# Interface edits in a minibinder against an Arenimonas guanylyltransferase

The starting design was a helical, 71-residue minibinder modelled against the helices and adjoining loops of molybdenum cofactor guanylyltransferase from an unclassified Arenimonas. Binding was never measured; all structures and outcomes here are computed predictions.

Target sequence: MRPCIGLILAGGRSRRMGEDKARLPLAHGNLLAWQVARLAACCDRIVVSGDYPEHVAVPDVLPGLGPLAGLHAAALRFPKAALWVLPVDMPGLRPERLQALRQQAAPAFYGDSPLPAWFPDTDVLVAAITTMLAAAPRELSIRQLHARLQSRALPALPANEQANLNTPEDWAAFSRASATP

Starting binder sequence: QRARERALEIILRMANDENFLEYSESSGMVDFLREFLRELDEDEFEELLDMVPDNPEIREFFREIYEEVHR

Backbone model:
């Protein structure tokens, strides 16, 4: 049985507000620590993209690839495995959705959003990403990866489950909701 | 030709990563290297070996694949 790796995409140096969303404070730790703790049961091992030494971090092998960089590095580090991937700023995703993804025999995602995603074979994933880089070093996306792998689009989820934390109001609302008794 | 230059750049960046020999466990990585090395003649291959890190295990890994695809 293949080990299942859970990858949290946390390191983003893209042109954004200049804030590291992974380190957003919560009542007990930060967003990244919260995601790791709540999703630990959805895989055999949680790893984190980027420079987060307090976690099992997987640094990029080929920097400058956007979200594909973290995915490529994780797939290289864990051959003969399966992998799901979730961005750190998607806190509303129910863990059961990752468990449902793990049941798919082929790469899969939900609705029209390319993340979270499931890749049942990390060796196939390495081959696909490396070939994409060699053929065209332009902007590469997880949507293009899904197209190449002919990933299955599962039925769409409720919008709140795939919503990203984009504004201070989003952060405040999530922080209040996560502060349960 | 441009694809060949891009592939070489990717291979050299990966070979210079401190964990490269661990990546050699990936069949996806090995398959990519087979396709690339199949296209090289002996002179081109020896030039490649001069570009990769001065590490006998890494150089032996490249040579084993090269000999495999040209036998």
């Amino acid at each position: 049985m293949r080990p299942c790796i859970g990858l949290i995409l946390a390191g983003g140096r893209s042109r954004r507000m200049g804030e590291d969303k992974a380190r957003l404070p919560l009542a007990h730790g930060n967003l990244l620590a919260w995601q790791v703790a709540r999703l630990a049961a959805c895989c055999d091992r949680i790893v984190v993209s980027g420079d987060y030494p307090e976690h099992v971090a997987v640094p990029d092998v080929l920097p400058g690839l956007g979200p594909l960089a973290g995915l490529h590095a994780a797939a290289l580090r864990f051959p003969k495995a399966a992998l799901w991937v979730l961005p750190v700023d998607m806190p509303g995703l129910r863990p059961e959705r990752l468990q449902a993804l793990r049941q798919q025999a082929a790469p899969a995602f939900y609705g029209d959003s390319p993340l979270p995603a499931w890749f049942p074979d990390t060796d196939v994933l390495v081959a696909a990403i490396t070939t994409m880089l060699a053929a065209a070093p332009r902007e590469l996306s997880i949507r293009q990866l899904h197209a190449r792998l002919q990933s299955r689009a599962l039925p769409a989820l409720p919008a709140n489950e795939q919503a990203n934390l984009n504004t201070p109001e989003d952060w405040a609302a999530f922080s209040r909701a996560s502060a349960t008794p | 030709q441009r694809a060949r230059e891009r592939a070489l750049e990717i291979i050299l960046r990966m070979a210079n990563d401190e964990n490269f020999l661990e990546y050699s466990e990936s069949s996806g990585m090995v398959d990519f290297l087979r396709e690339f090395l199949r296209e090289l003649d002996e002179d081109e291959f020896e030039e490649l070996l001069d570009m990769v890190p001065d590490n006998p295990e890494i150089r032996e890994f490249f040579r084993e694949i090269y000999e495999e695809v040209h036998r």

In binder helix 1, R6 hydrogen-bonded to the backbone of target A134 and A135, I10 and R13 lay against target L62, and M14 met target H72 and L76. Binder D17 and Y23 both touched target V61, and Y23 also reached target L76. In binder helix 3, S27 hydrogen-bonded to target D123, while F32 rested on target T130 and A134.

Each variant was made from, and compared with, the best design so far, called the template. Residues below belong to the binder unless assigned to the target.

## Binder helix 2 and its flanking loops

Once D17E was made, the binder was predicted to grip the target about as tightly as the template did. This loop residue lay against target V61 with either acidic side chain, and R13 gained a contact with target P63. The extra methylene apparently offered little, and the edit was dropped.

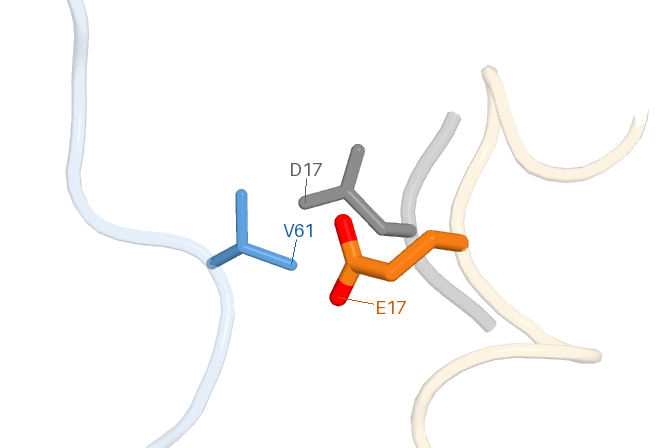
D17E beside target V61, with the old side chain in gray, the new one in orange and target residues in blue. These views use one predicted model apiece and draw its polar contacts as dashes; the text follows the consensus of the predictions, so the two can differ.

For E25Q, the computed binding outlook was positive. Both side chains only grazed target P79 and K80 from helix 2, while F32 gained a contact with target T131. The local contacts did not explain why removing a negative charge near a lysine should help. This variant became the template.

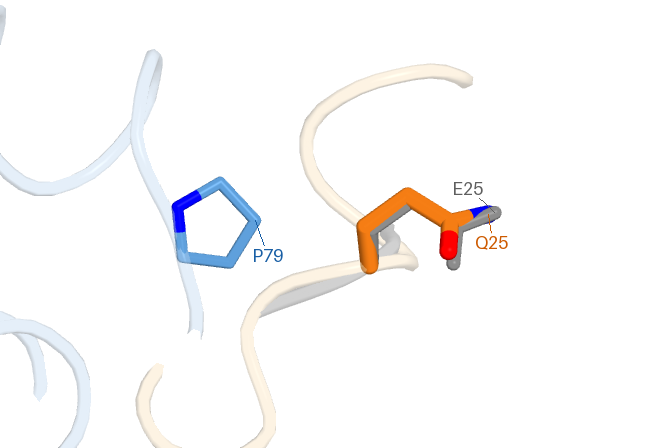
E25Q near target P79.

In our computational screen, M14I/S26N was predicted to leave binding essentially unchanged. M14 had spanned target V61, L62, H72 and L76, whereas the shorter, branched isoleucine kept only L62. In the loop, S26 had made little contact, but N26 hydrogen-bonded to target D123 and the target A75 backbone. E22 gained a salt bridge to target R77, while R13 lost a hydrogen bond to the target P63 backbone. Gains and losses may have cancelled, and neither edit was kept.

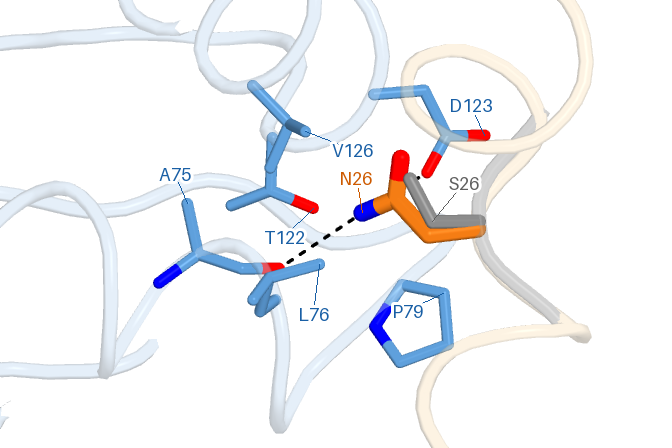
S26N among target A75, P79, D123 and V126.

## The target's V61–P63 loop and neighbouring helices

With R13F/F32N in place, predicted binding fell sharply. The variant could not be placed reliably on the target, so its contacts were unknown. Phenylalanine could not supply arginine's hydrogen bond to target P63, and asparagine removed the ring that had covered target T130, T131 and A134. Either edit could have been responsible, and both were discarded.

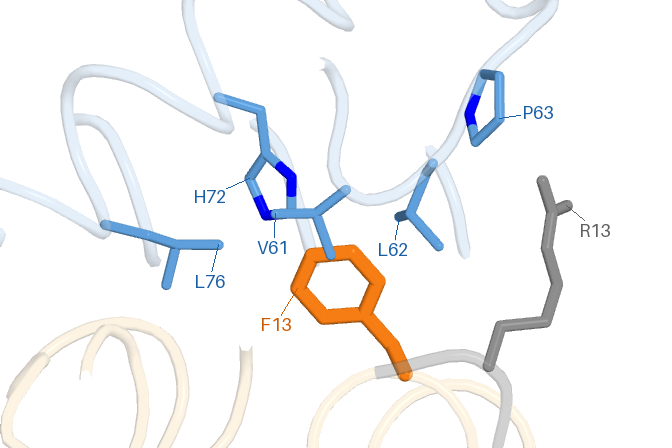
R13F, with the variant laid onto the template's pose, near target V61, L62 and P63.

Judged against the template, A3S/R13A conferred diminished binding in the model and was dropped. In helix 1, S3 gained a hydrogen bond to the target A134 backbone, but A13 was too short to pack against target L62 or bond to target P63. M14 also lost contact with target H72 and L76. Truncating the arginine plausibly outweighed the new bond, although the edits were not separated.

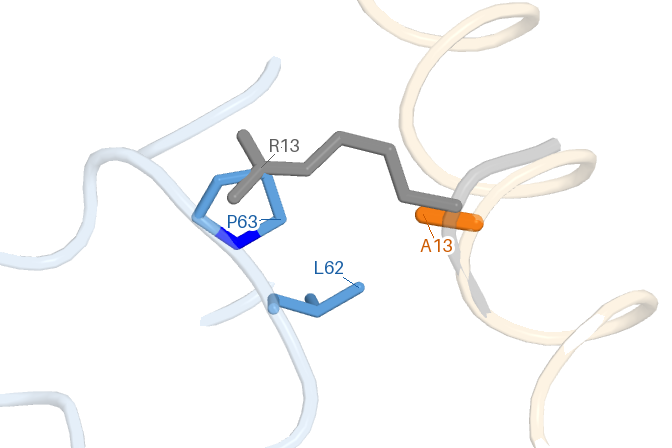
R13A beside target L62 and P63.

Once S26N was made alone, the binder was expected to hold the target more loosely than the template did. The amide again bonded to target A75 and D123, and the side chain lay against target P79 and V126. However, R13 lost its bond to target P63, and M14 lost target H72. Accommodating the larger residue may have unsettled helix 1, and serine was retained.

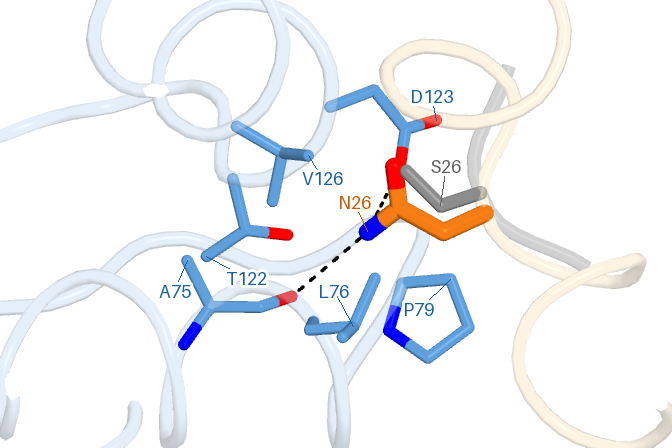
S26N with target A75, P79, D123 and V126.

The predicted binding outlook for Y23F was negative, so tyrosine stayed. The helix 2 ring still sat against target V61 and L76, although M14 lost its contact with target H72. The deleted hydroxyl had shown no hydrogen bond to the target, leaving its apparent value largely unexplained.

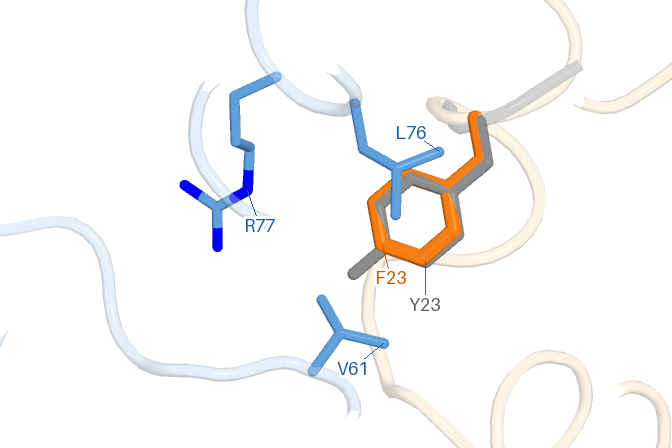
Y23F beside target V61, L76 and R77.

In our screen, A3I/D41S was predicted to strengthen binding. A3 had only brushed target A134, and the larger, more hydrophobic isoleucine brushed target A135 as well. Loop position 41 lost a negative charge but had no stable target contact before or after. These contacts did not explain the gain or assign it to either edit. Both joined E25Q in the template.

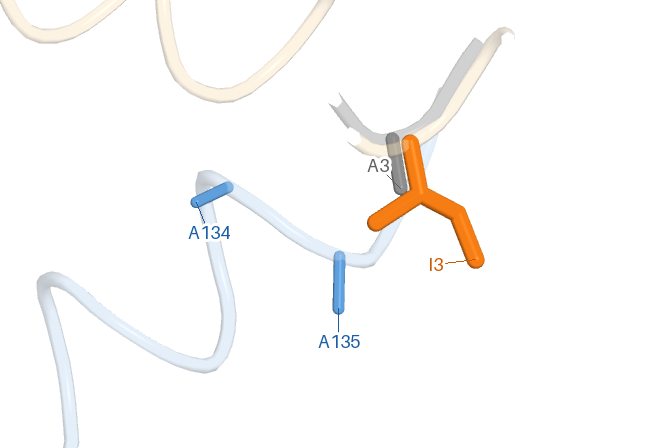
A3I near target A134 and A135.

## The binder loop facing target A75 and D123

With S26N/M29L in place, modelled binding stayed about level. N26 formed its hydrogen bonds to target A75 and D123 and leaned on target L76 and V126. In helix 3, leucine preserved methionine's hydrophobic contact with target L76. The added bonds brought no net advantage, and the template stood.

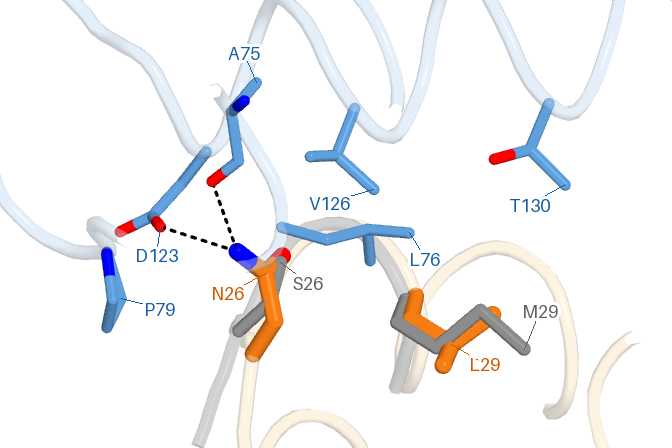
S26N and M29L with target A75, L76, D123 and V126.

Judged against the current template, M14I/S26N conferred greatly diminished predicted binding and was rejected. I14 only skimmed the hydrophobic patch that methionine had covered, R13 lost its bond to target P63, and D17 lost target V61. The N26 hydrogen bonds and the E22 salt bridge to target R77 reappeared. Because this pair had been neutral before A3I/D41S, its effect seemed to depend on the surrounding sequence.

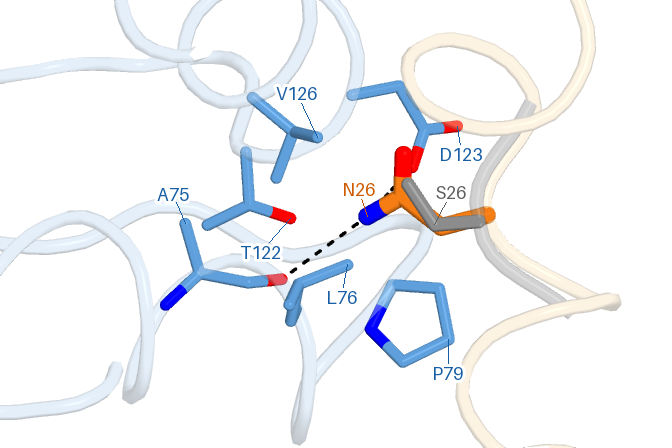
S26N near target A75, L76, P79 and D123.

Once S26N alone was made on this template, the binder was predicted to grip far more loosely, and the edit was dropped. N26 bonded to target A75 and D123 with no contact lost elsewhere, so the contacts did not explain the decline. M14I was evidently unnecessary for a large loss, whereas the neutral S26N/M29L result suggested that leucine had offset the asparagine's cost.

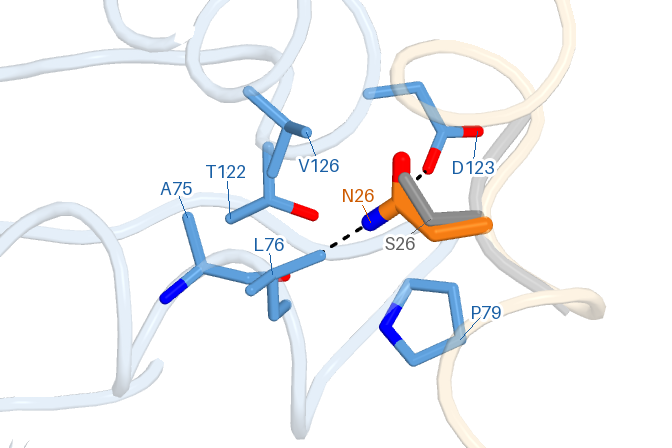
S26N beside target A75, T122, D123 and V126.

## Binder helices 1 and 3

For R13K, the computed binding outlook was negative. Lysine kept the positive charge and the contact with target L62 but lost the hydrogen bond to the target P63 backbone, while I10 gained a contact with target A134. Arginine was retained; its longer reach and guanidinium group probably suited this target loop better than charge alone.

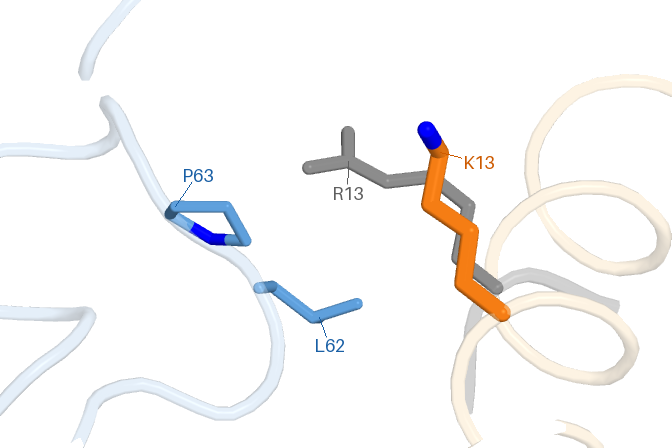
R13K beside target L62 and P63.

Our computational screen predicted that N19L/M29L would strengthen binding. Loop residue N19 had made no lasting target contact, and its leucine replacement lightly touched target R77. Position 29 went from packing against target L76 to glancing contacts with target L76 and V126. The earlier comparison hinted that L29 was useful, but neither edit was isolated here, and the contacts offered no clear explanation. Both entered the template.

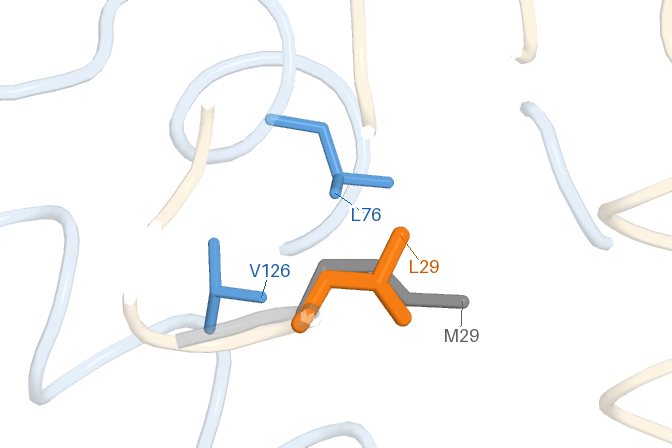
M29L near target L76 and V126.

With L12I/S26N in place, predicted binding fell. Position 12 in helix 1 had no persistent target contact with either side chain. N26 made its usual bonds to target A75 and D123, and L29 settled against target L76. The decline matched the behaviour of S26N alone, although a cost from β-branched isoleucine within a helix could not be excluded. Neither edit was kept.

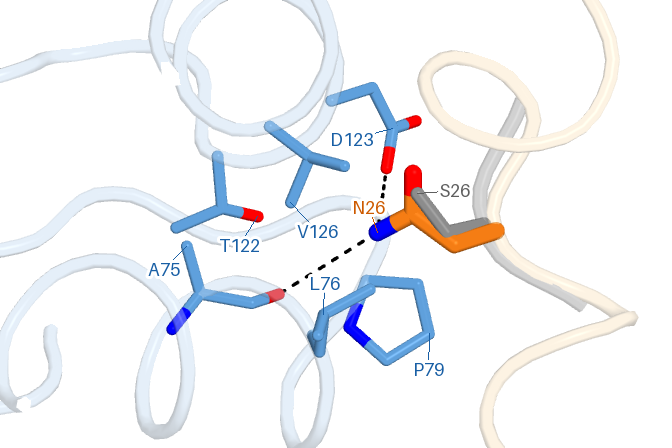
S26N among target A75, L76, D123 and V126.

Judged against the template, S26L/G28K conferred much weaker predicted binding, and no reliable bound arrangement emerged. S26 and the helix 3 residue G28 had both sat just within reach of target D123 and V126. Two bulkier side chains may have crowded this close approach, despite lysine's potential attraction to aspartate. The pair was discarded.

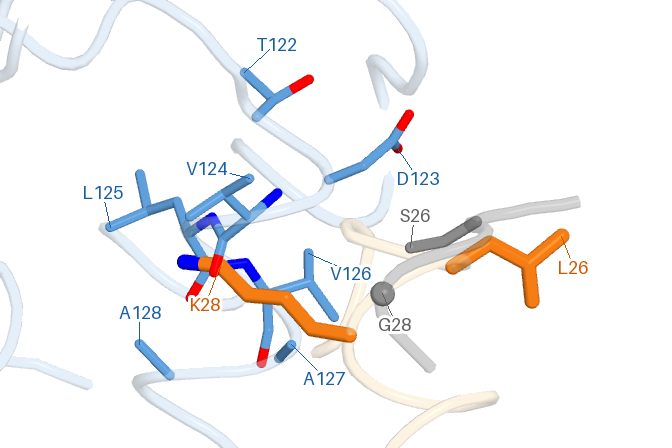
S26L and G28K, with the variant laid onto the template's pose, near target D123, V126 and A127.

Once R6E was made, the binder was expected to grip far more loosely than the template did. From helix 1, R6 had hydrogen-bonded to the backbone of target L133 and A136 and rested on target A134, whereas E6 touched only target P137. Backbone carbonyls at the end of a helix suit a positively charged donor, and glutamate was probably repelled there. Arginine was retained.

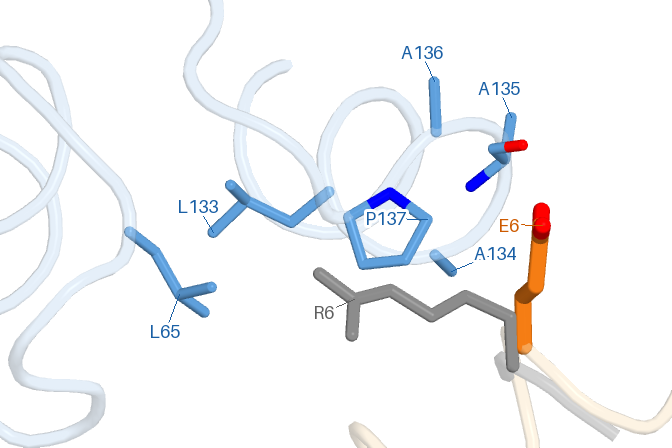
R6E with target L133, A134, A136 and P137.

## The complete interface

The best design carried A3I/N19L/E25Q/M29L/D41S. It had a confidently modelled interface and was predicted to bind far better than the starting design.

Final binder sequence: QRIRERALEIILRMANDELFLEYSQSSGLVDFLREFLRELSEDEFEELLDMVPDNPEIREFFREIYEEVHR

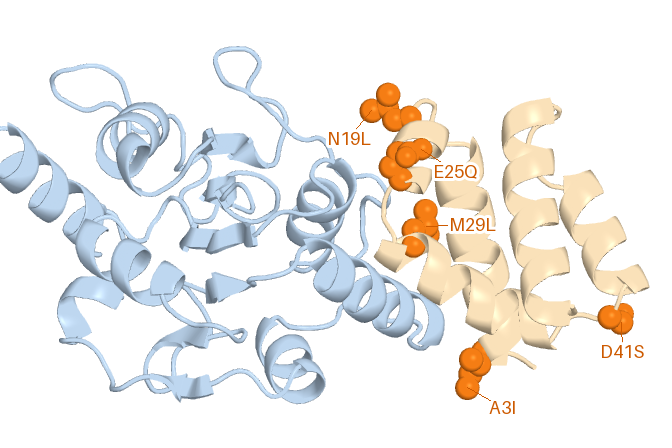
The final complex, with the target in pale blue, the binder in pale orange and side chains that differ from the start as orange spheres.

The predictions favored a hydrophobic centre flanked by hydrogen bonds. I10, M14 and Y23 together covered target V61, L62, H72 and L76, while the F32 ring lay on target T130, T131 and A134. Tyrosine was preferred to phenylalanine at position 23, whereas the need for I10, M14 and F32 was never tested singly. Arginine was favored at positions 6 and 13, where it bonded to the target backbone. S27 supplied a small polar partner for target D123, and either acidic residue served at position 17.

Predicted gains came at the periphery, from variants that removed acidic side chains or introduced aliphatic ones. The predictions disfavored replacing either arginine or adding bulk around S26 and G28. In particular, they favored a small serine at position 26, since asparagine repeatedly added hydrogen bonds without ever yielding a better variant.